# A nanobody against ribonuclease P protein

The target is the ribonuclease P protein component from Eubacteriales.

Target sequence: MIGATVLEKINNKLVTLKKNKEFTFVYHRGKSCATRRMVLIYFKNRYGGIRSGFSVSKKVGKAVARNKVRRRMKECMREMLGEMTAQNANLIFVARACIAEATYSEIRKDMRYLLKKAGLLVPEKPGPTTGSGQLV

Starting nanobody, numbered sequentially along its chain: QVQLVEYGGGSVQAGGYLRLSCVASGSISGIIATGWYRQAPGKERELVASITSDGSTLYADSVKGRFTISRDNAKNTVYLQMNSLKPEDTAVYYCAAIKLGPLLTRYWGQGTQVTVSS

All structures and outcomes here are computed, and none has been confirmed by experiment.

## The binder's CDR1 and CDR3 loops

What happens to affinity for the target when Ile32Val and Leu103His are introduced into the binder?

Predicted affinity falls sharply. In the starting design, Ile32 in CDR1 rests against target Tyr27, and Leu103 in CDR3 against target Cys33. The variant cannot be placed reliably on the target, and this round cannot apportion the loss between the two changes. The starting design remains the running best.

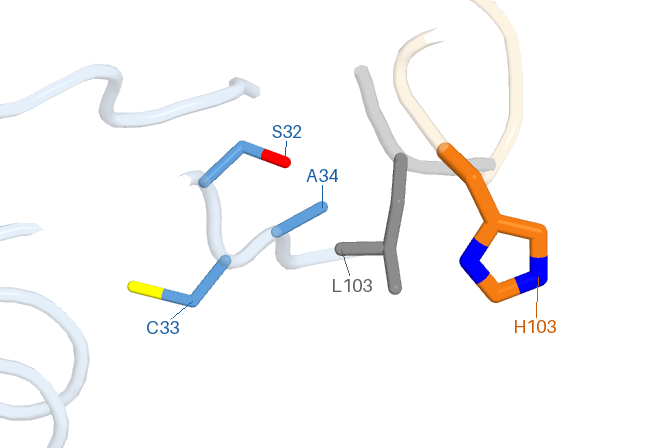
Leu103His beside target Ser32, Cys33 and Ala34, with the old side chain gray, the new one orange and target residues blue. Dashes in these pictures mark polar contacts in a single prediction; the discussion ignores those that don't recur across predictions.

Would you expect Leu100Asn to destabilise the binder–target complex?

Yes, the complex is predicted to be much less stable, and the change is dropped. Binder Leu100 lies against Val39 and Val94 on the target's strands, whereas the variant has no dependable binding position. Asparagine is similar in size but polar, and the valine side chains probably offer nothing to replace the water around its amide.

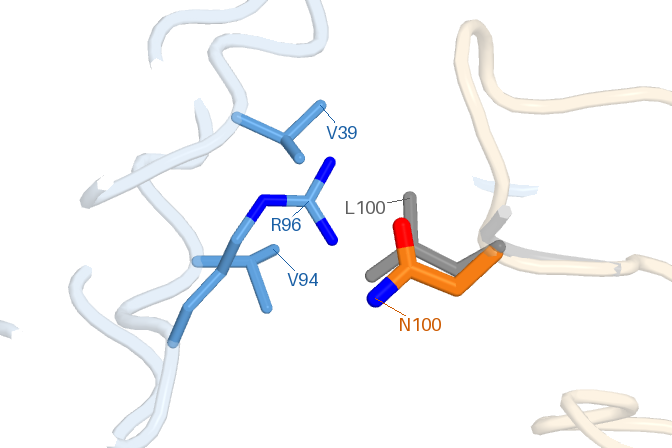
Leu100Asn, laid onto the earlier design's pose, with target Val39, Val94 and Arg96.

## Around the target's helix and neighbouring strands

Does Leu58Ala make the binder stick better to the target?

Yes, it improves predicted binding and becomes part of the running best. Alanine at this CDR2 position still touches Lys21 and Thr24 on the target's helix, as leucine does, and binder Asp61 gains a salt bridge with target Lys21. The smaller side chain may let this face of the nanobody settle more comfortably against the helix.

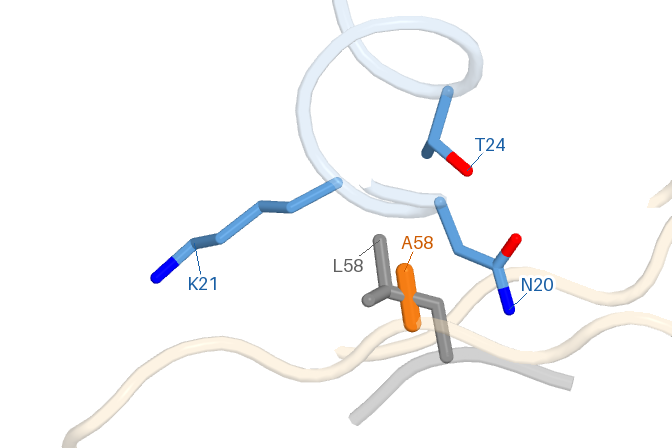
Leu58Ala with target Asn20, Lys21 and Thr24.

Following Ser56Gly and Pro102Phe, how does the binder compare with the running best?

It is predicted to bind far better, and both changes are carried forward. Phe102 in CDR3 keeps proline's backbone hydrogen bond to target Arg96 and adds contact with target Ala34, while binder Leu103 now also reaches target Ser32. Position 56 in CDR2 only grazes target Asn20, before and after. The ring's extra nonpolar surface is a plausible explanation, but a contribution from glycine cannot be excluded.

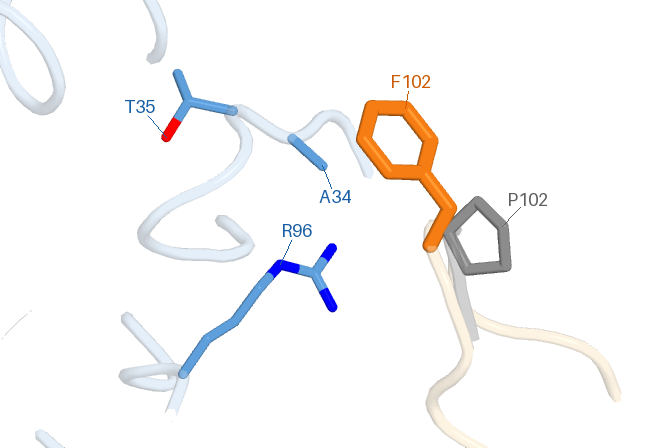
Pro102Phe with target Ala34, Thr35 and Arg96.

How would Ser29Glu and Ile98Tyr change the interaction with the target?

They would strengthen it, according to the prediction, and both join the running best. Where Ile98 in CDR3 touches target His28, tyrosine lies against both Tyr27 and His28 and hydrogen bonds to the histidine. In CDR1, Ser29 brushes target Lys59, while Glu29 makes no lasting contact.

Nearby, binder Leu47 and Ser50 trade their contacts with target His28 for contacts with Thr24, and binder Ala58 reaches target Asn20. Tyrosine's ring and hydroxyl look like the source of the gain, although this round does not separate the changes.

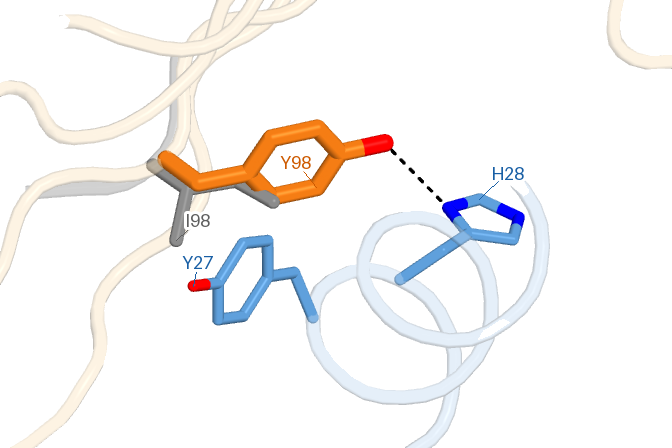
Ile98Tyr with target Tyr27 and His28.

Might the Ser50Ile variant be expected to bind the target more poorly?

Yes, much poorer binding is expected, so serine stays. Ser50 in CDR2 sits against target Thr24 and hydrogen bonds to it, while the variant yields no trustworthy arrangement of the complex. Isoleucine removes the hydroxyl and adds branched bulk, so it may both lose the bond and crowd the helix.

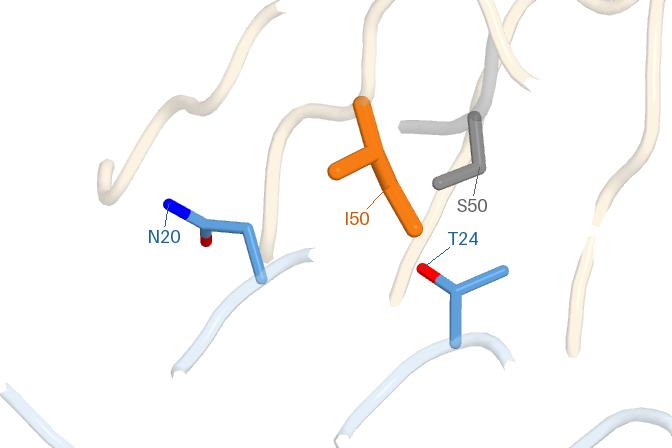
Ser50Ile with target Asn20 and Thr24.

What happens to affinity when Ile32Val is introduced on its own?

Predicted affinity falls, and the binder keeps Ile32. Both side chains touch target Tyr27, but valine is one carbon smaller and probably covers less of the ring. Keeping a contact does not guarantee keeping its quality.

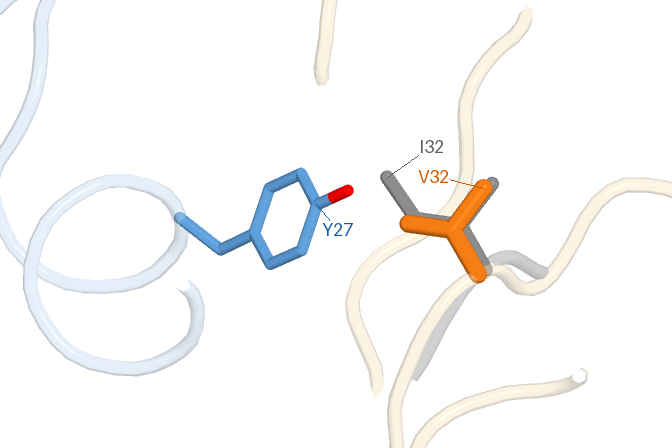
Ile32Val with target Tyr27.

Would you expect Ala58Leu, which restores the starting residue, to destabilise the complex?

Yes, a large loss of stability is predicted, and alanine is retained. Binder Ala58 nestles against target Asn20 and Lys21, and with leucine the binder can no longer be positioned with confidence. The starting design does accommodate leucine, so the intervening changes may have left less room here. In both backgrounds, the predictions prefer alanine.

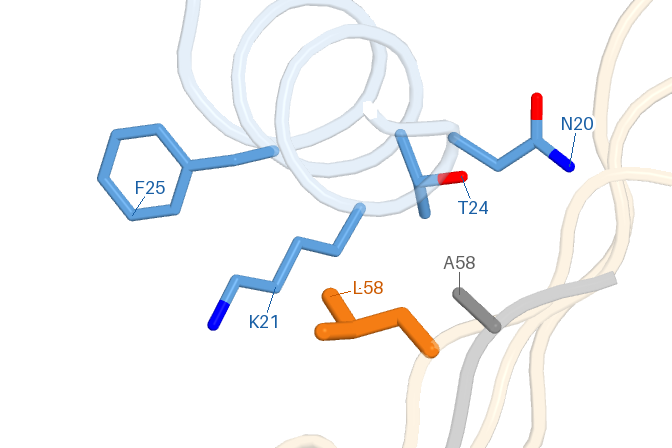
Ala58Leu with target Asn20, Lys21, Thr24 and Phe25.

Do Tyr59Trp and Leu100Asn together make the binder stick better?

No, they make predicted binding far worse, and neither is kept. Tyr59 in CDR2 has a backbone hydrogen bond to target Lys21, and binder Leu100 covers target Val39 and Val94. The variant's placement is too uncertain to read contacts from. Leu100Asn is damaging alone in an earlier round and could account for this result, which leaves the effect of tryptophan unknown.

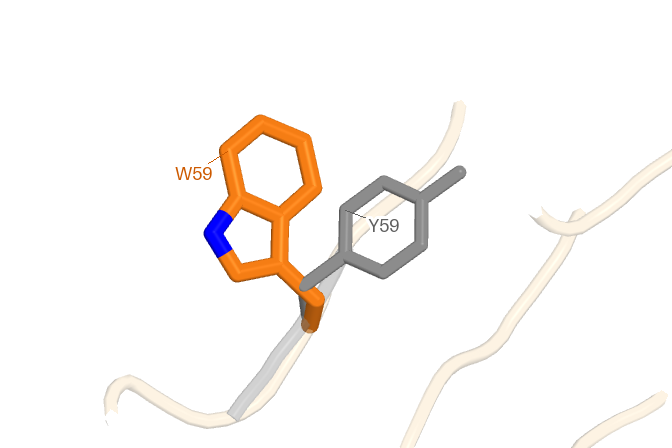
Tyr59Trp, laid onto the earlier design's pose, with no target residue close enough to be drawn.

Following Ile32Phe, how does the binder compare with the running best?

It is predicted to bind worse, so isoleucine stays. Phenylalanine still meets target Tyr27, and the contacts alone do not explain the loss. Since a smaller and a larger nonpolar residue both fall short, this site may depend on isoleucine's particular shape.

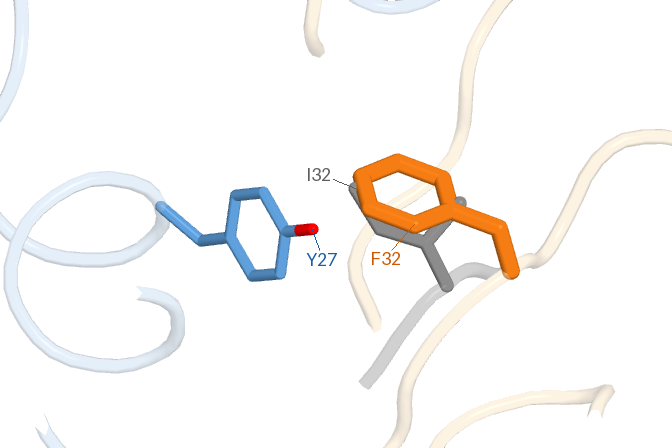
Ile32Phe with target Tyr27.

## CDR3 along the target's strands

How would Phe102Ser and Arg106Ser change the interaction with the target?

They would weaken it greatly, the prediction suggests, and both are set aside. Binder Ser102 preserves the backbone hydrogen bond to target Arg96 but loses the ring's contact with Ala34. Binder Arg106 leans on target His28 and hydrogen bonds to the backbone of Tyr27, His28 and Gly30, whereas serine holds no stable contact.

Arginine's long reach and multiple hydrogen bond donors suit the exposed carbonyls at the end of a helix. Either loss could matter, and their shares are unresolved.

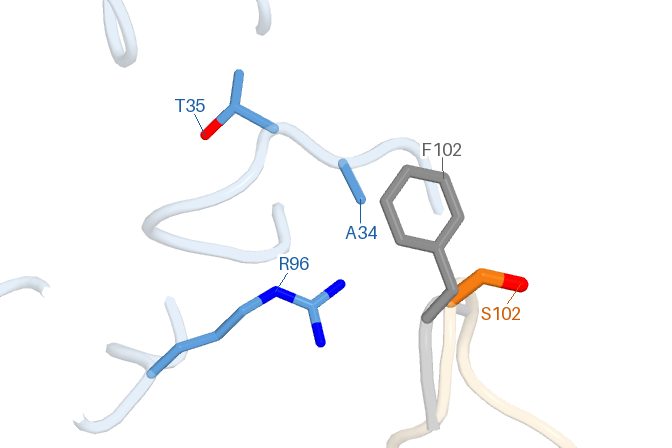
Phe102Ser with target Ala34, Thr35 and Arg96.

Might the Leu104Ser variant be expected to bind more poorly?

Yes, far poorer binding is expected, and the running best stands. Binder Leu104 spans Tyr27 on the target's helix and Ile41 on a strand, and makes a backbone hydrogen bond to target Ser32. With serine, no convincing complex emerges. A small polar side chain probably leaves this hydrophobic space unfilled.

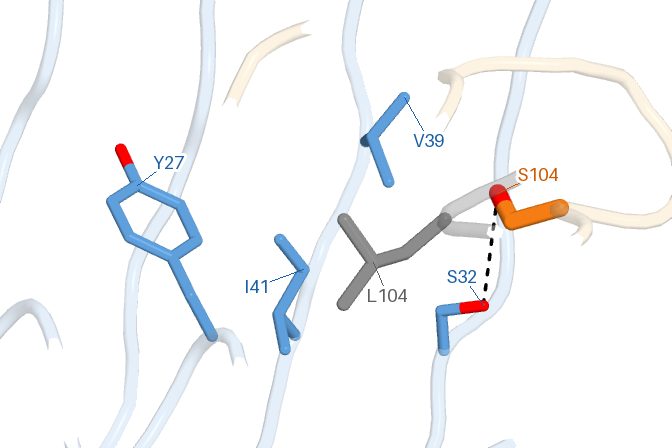
Leu104Ser with target Tyr27, Ser32, Val39 and Ile41.

What happens to affinity when Leu100Arg and Leu104Lys are introduced?

Predicted affinity falls steeply, and both leucines stay. Between them they cover target Val39, Val94, Tyr27 and Ile41, while the variant finds no reliable seat. Burying positive charges against this largely nonpolar surface is likely to be costly, though neither change is tested alone.

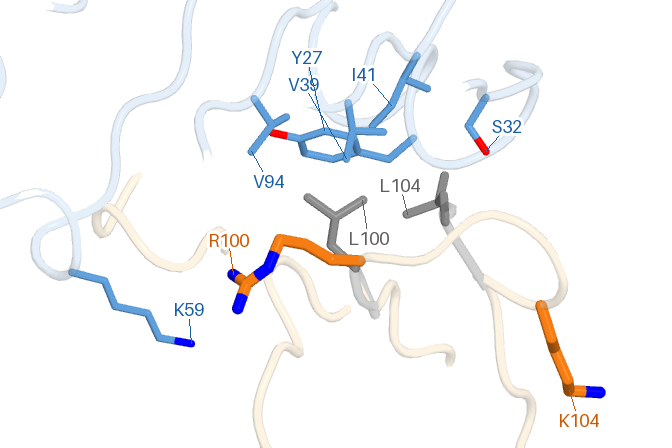
Leu100Arg and Leu104Lys, laid onto the earlier design's pose, with target Tyr27, Ser32, Val39, Ile41, Lys59 and Val94.

Would you expect Leu103Ile to destabilise the complex?

Yes, the complex is predicted to be less stable, and the change is discarded. Binder Leu103 lies along target Ser32 and Cys33, but isoleucine only skims Ser32 and Ala34. The two residues have the same atoms, so branching closer to the backbone seems to fit this strand less well.

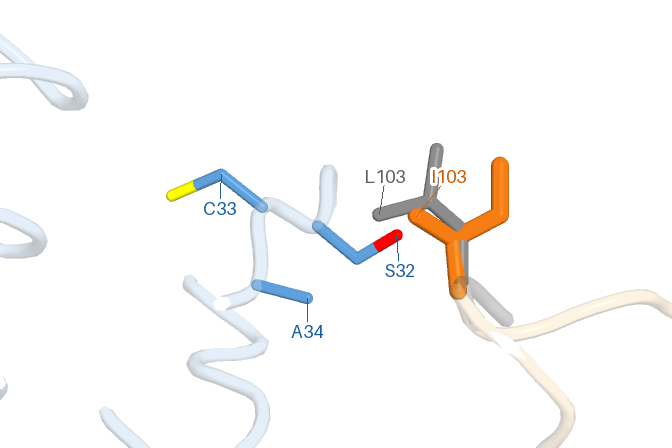
Leu103Ile with target Ser32, Cys33 and Ala34.

Does Leu104Ile make the binder stick better to the target?

No, predicted binding becomes much worse, and leucine remains. Isoleucine still touches target Tyr27 and Ile41, but the backbone hydrogen bond to target Ser32 disappears. Its branch may push the loop's backbone out of line. Taken with the serine variant, this suggests that the position needs both nonpolar bulk and a specific shape.

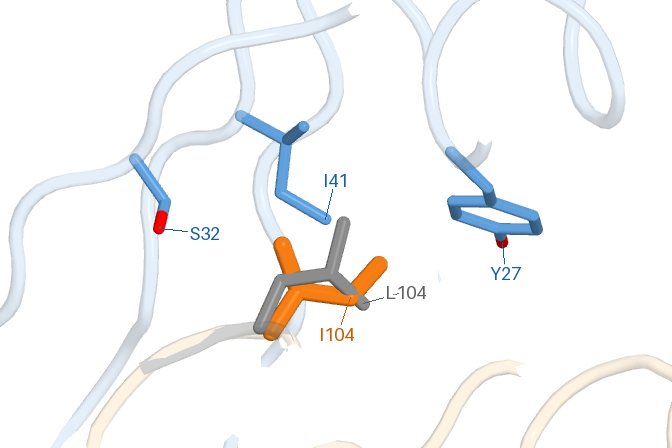
Leu104Ile with target Tyr27, Ser32 and Ile41.

## Facing target Tyr27 and His28

Following Tyr98Ser, how does the binder compare with the running best?

It is predicted to bind worse, and tyrosine is kept. Serine hydrogen bonds to the backbone of target Tyr27, but gives up tyrosine's packing against Tyr27 and His28 and its bond to His28. Binder Leu47 and Ser50 switch from target Thr24 back to His28, which supports the idea that Tyr98 shapes how its neighbours meet the helix.

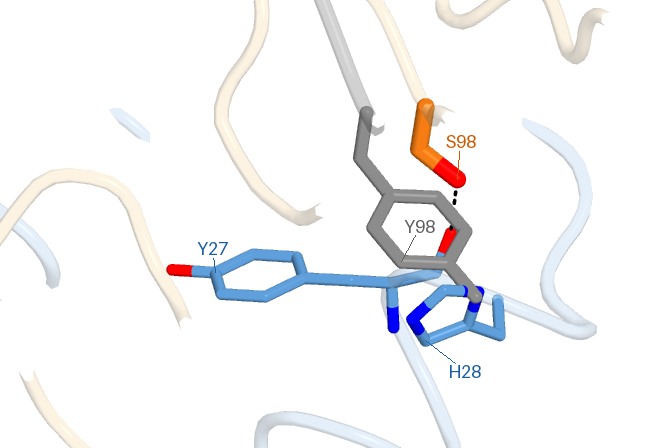
Tyr98Ser with target Tyr27 and His28.

How would Tyr98Gln change the interaction with the target?

It is predicted to weaken it severely, and is not adopted. Glutamine still touches and hydrogen bonds to target His28 but loses Tyr27. Binder Leu47 and Ser50 again return to target His28, and binder Tyr59 loses its backbone bond to target Lys21. A hydrogen bond apparently cannot replace the ring, though the contacts do not clearly explain why glutamine fares worse than serine.

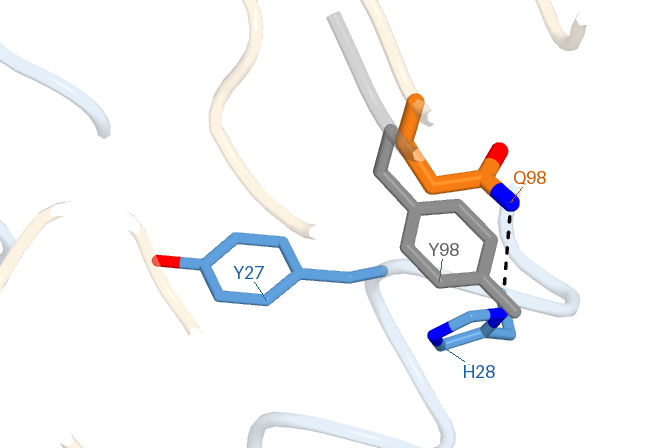
Tyr98Gln with target Tyr27 and His28.

Might a variant with Gly56Asn and Tyr98Arg be expected to bind more poorly?

Yes, much poorer binding is expected, and neither change is kept. Binder Asn56 makes fuller contact with target Asn20 than glycine does. Arg98 touches target His28 and bonds to the backbone of Tyr27 and His28, but lacks tyrosine's packing against Tyr27. Binder Tyr37 loses target His28, while Leu47 and Ser50 shift back to it. Losing the ring fits the other results at position 98, although Asn56 may also contribute.

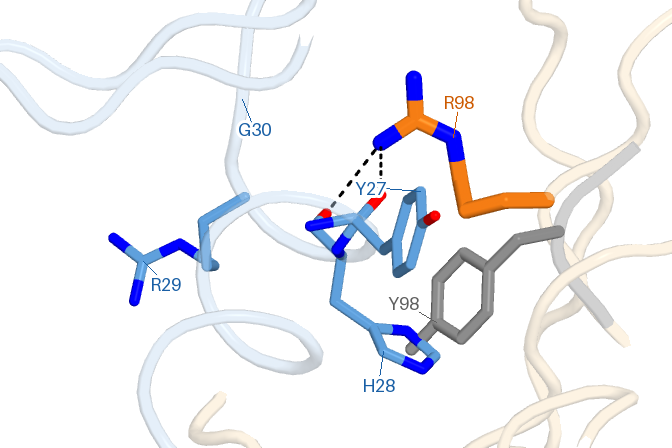
Tyr98Arg with target Tyr27, His28, Arg29 and Gly30.

## The whole interface

The overall best design carries Ser29Glu, Ser56Gly, Leu58Ala, Ile98Tyr and Pro102Phe, and is predicted to bind far better than the start, with a confidently modelled interface.

Final sequence: QVQLVEYGGGSVQAGGYLRLSCVASGSIEGIIATGWYRQAPGKERELVASITSDGGTAYADSVKGRFTISRDNAKNTVYLQMNSLKPEDTAVYYCAAYKLGFLLTRYWGQGTQVTVSS

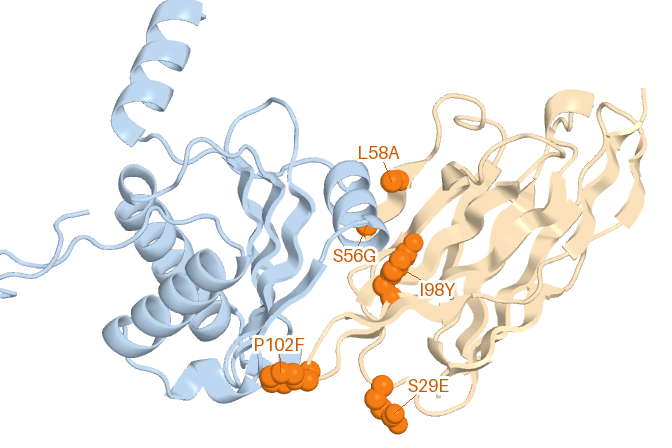
The final complex, with the target pale blue, the binder pale orange and side chains that differ from the start as orange spheres.

Along the target's strands, the predictions favor a hydrophobic CDR3: Leu100 against target Val39 and Val94, Leu103 along target Ser32 and Cys33, and Leu104 between target Tyr27 and Ile41. They also appear to favor Phe102 over target Ala34 and Arg106 at the helix end, although that evidence comes only from paired changes.

Along the helix, they favor aromatic Tyr98 facing target Tyr27 and His28, Ile32 beside target Tyr27, and small CDR2 residues, with Ser50 bonding to target Thr24 and Ala58 next to target Asn20 and Lys21. The individual value of binder Glu29 and Gly56 is unresolved.

The predictions argue against polar or charged residues at binder positions 100 and 104, added bulk at 50 and 58, and removing the ring at 98. Even conservative swaps, such as valine at 32 or isoleucine at 103 or 104, weaken predicted binding.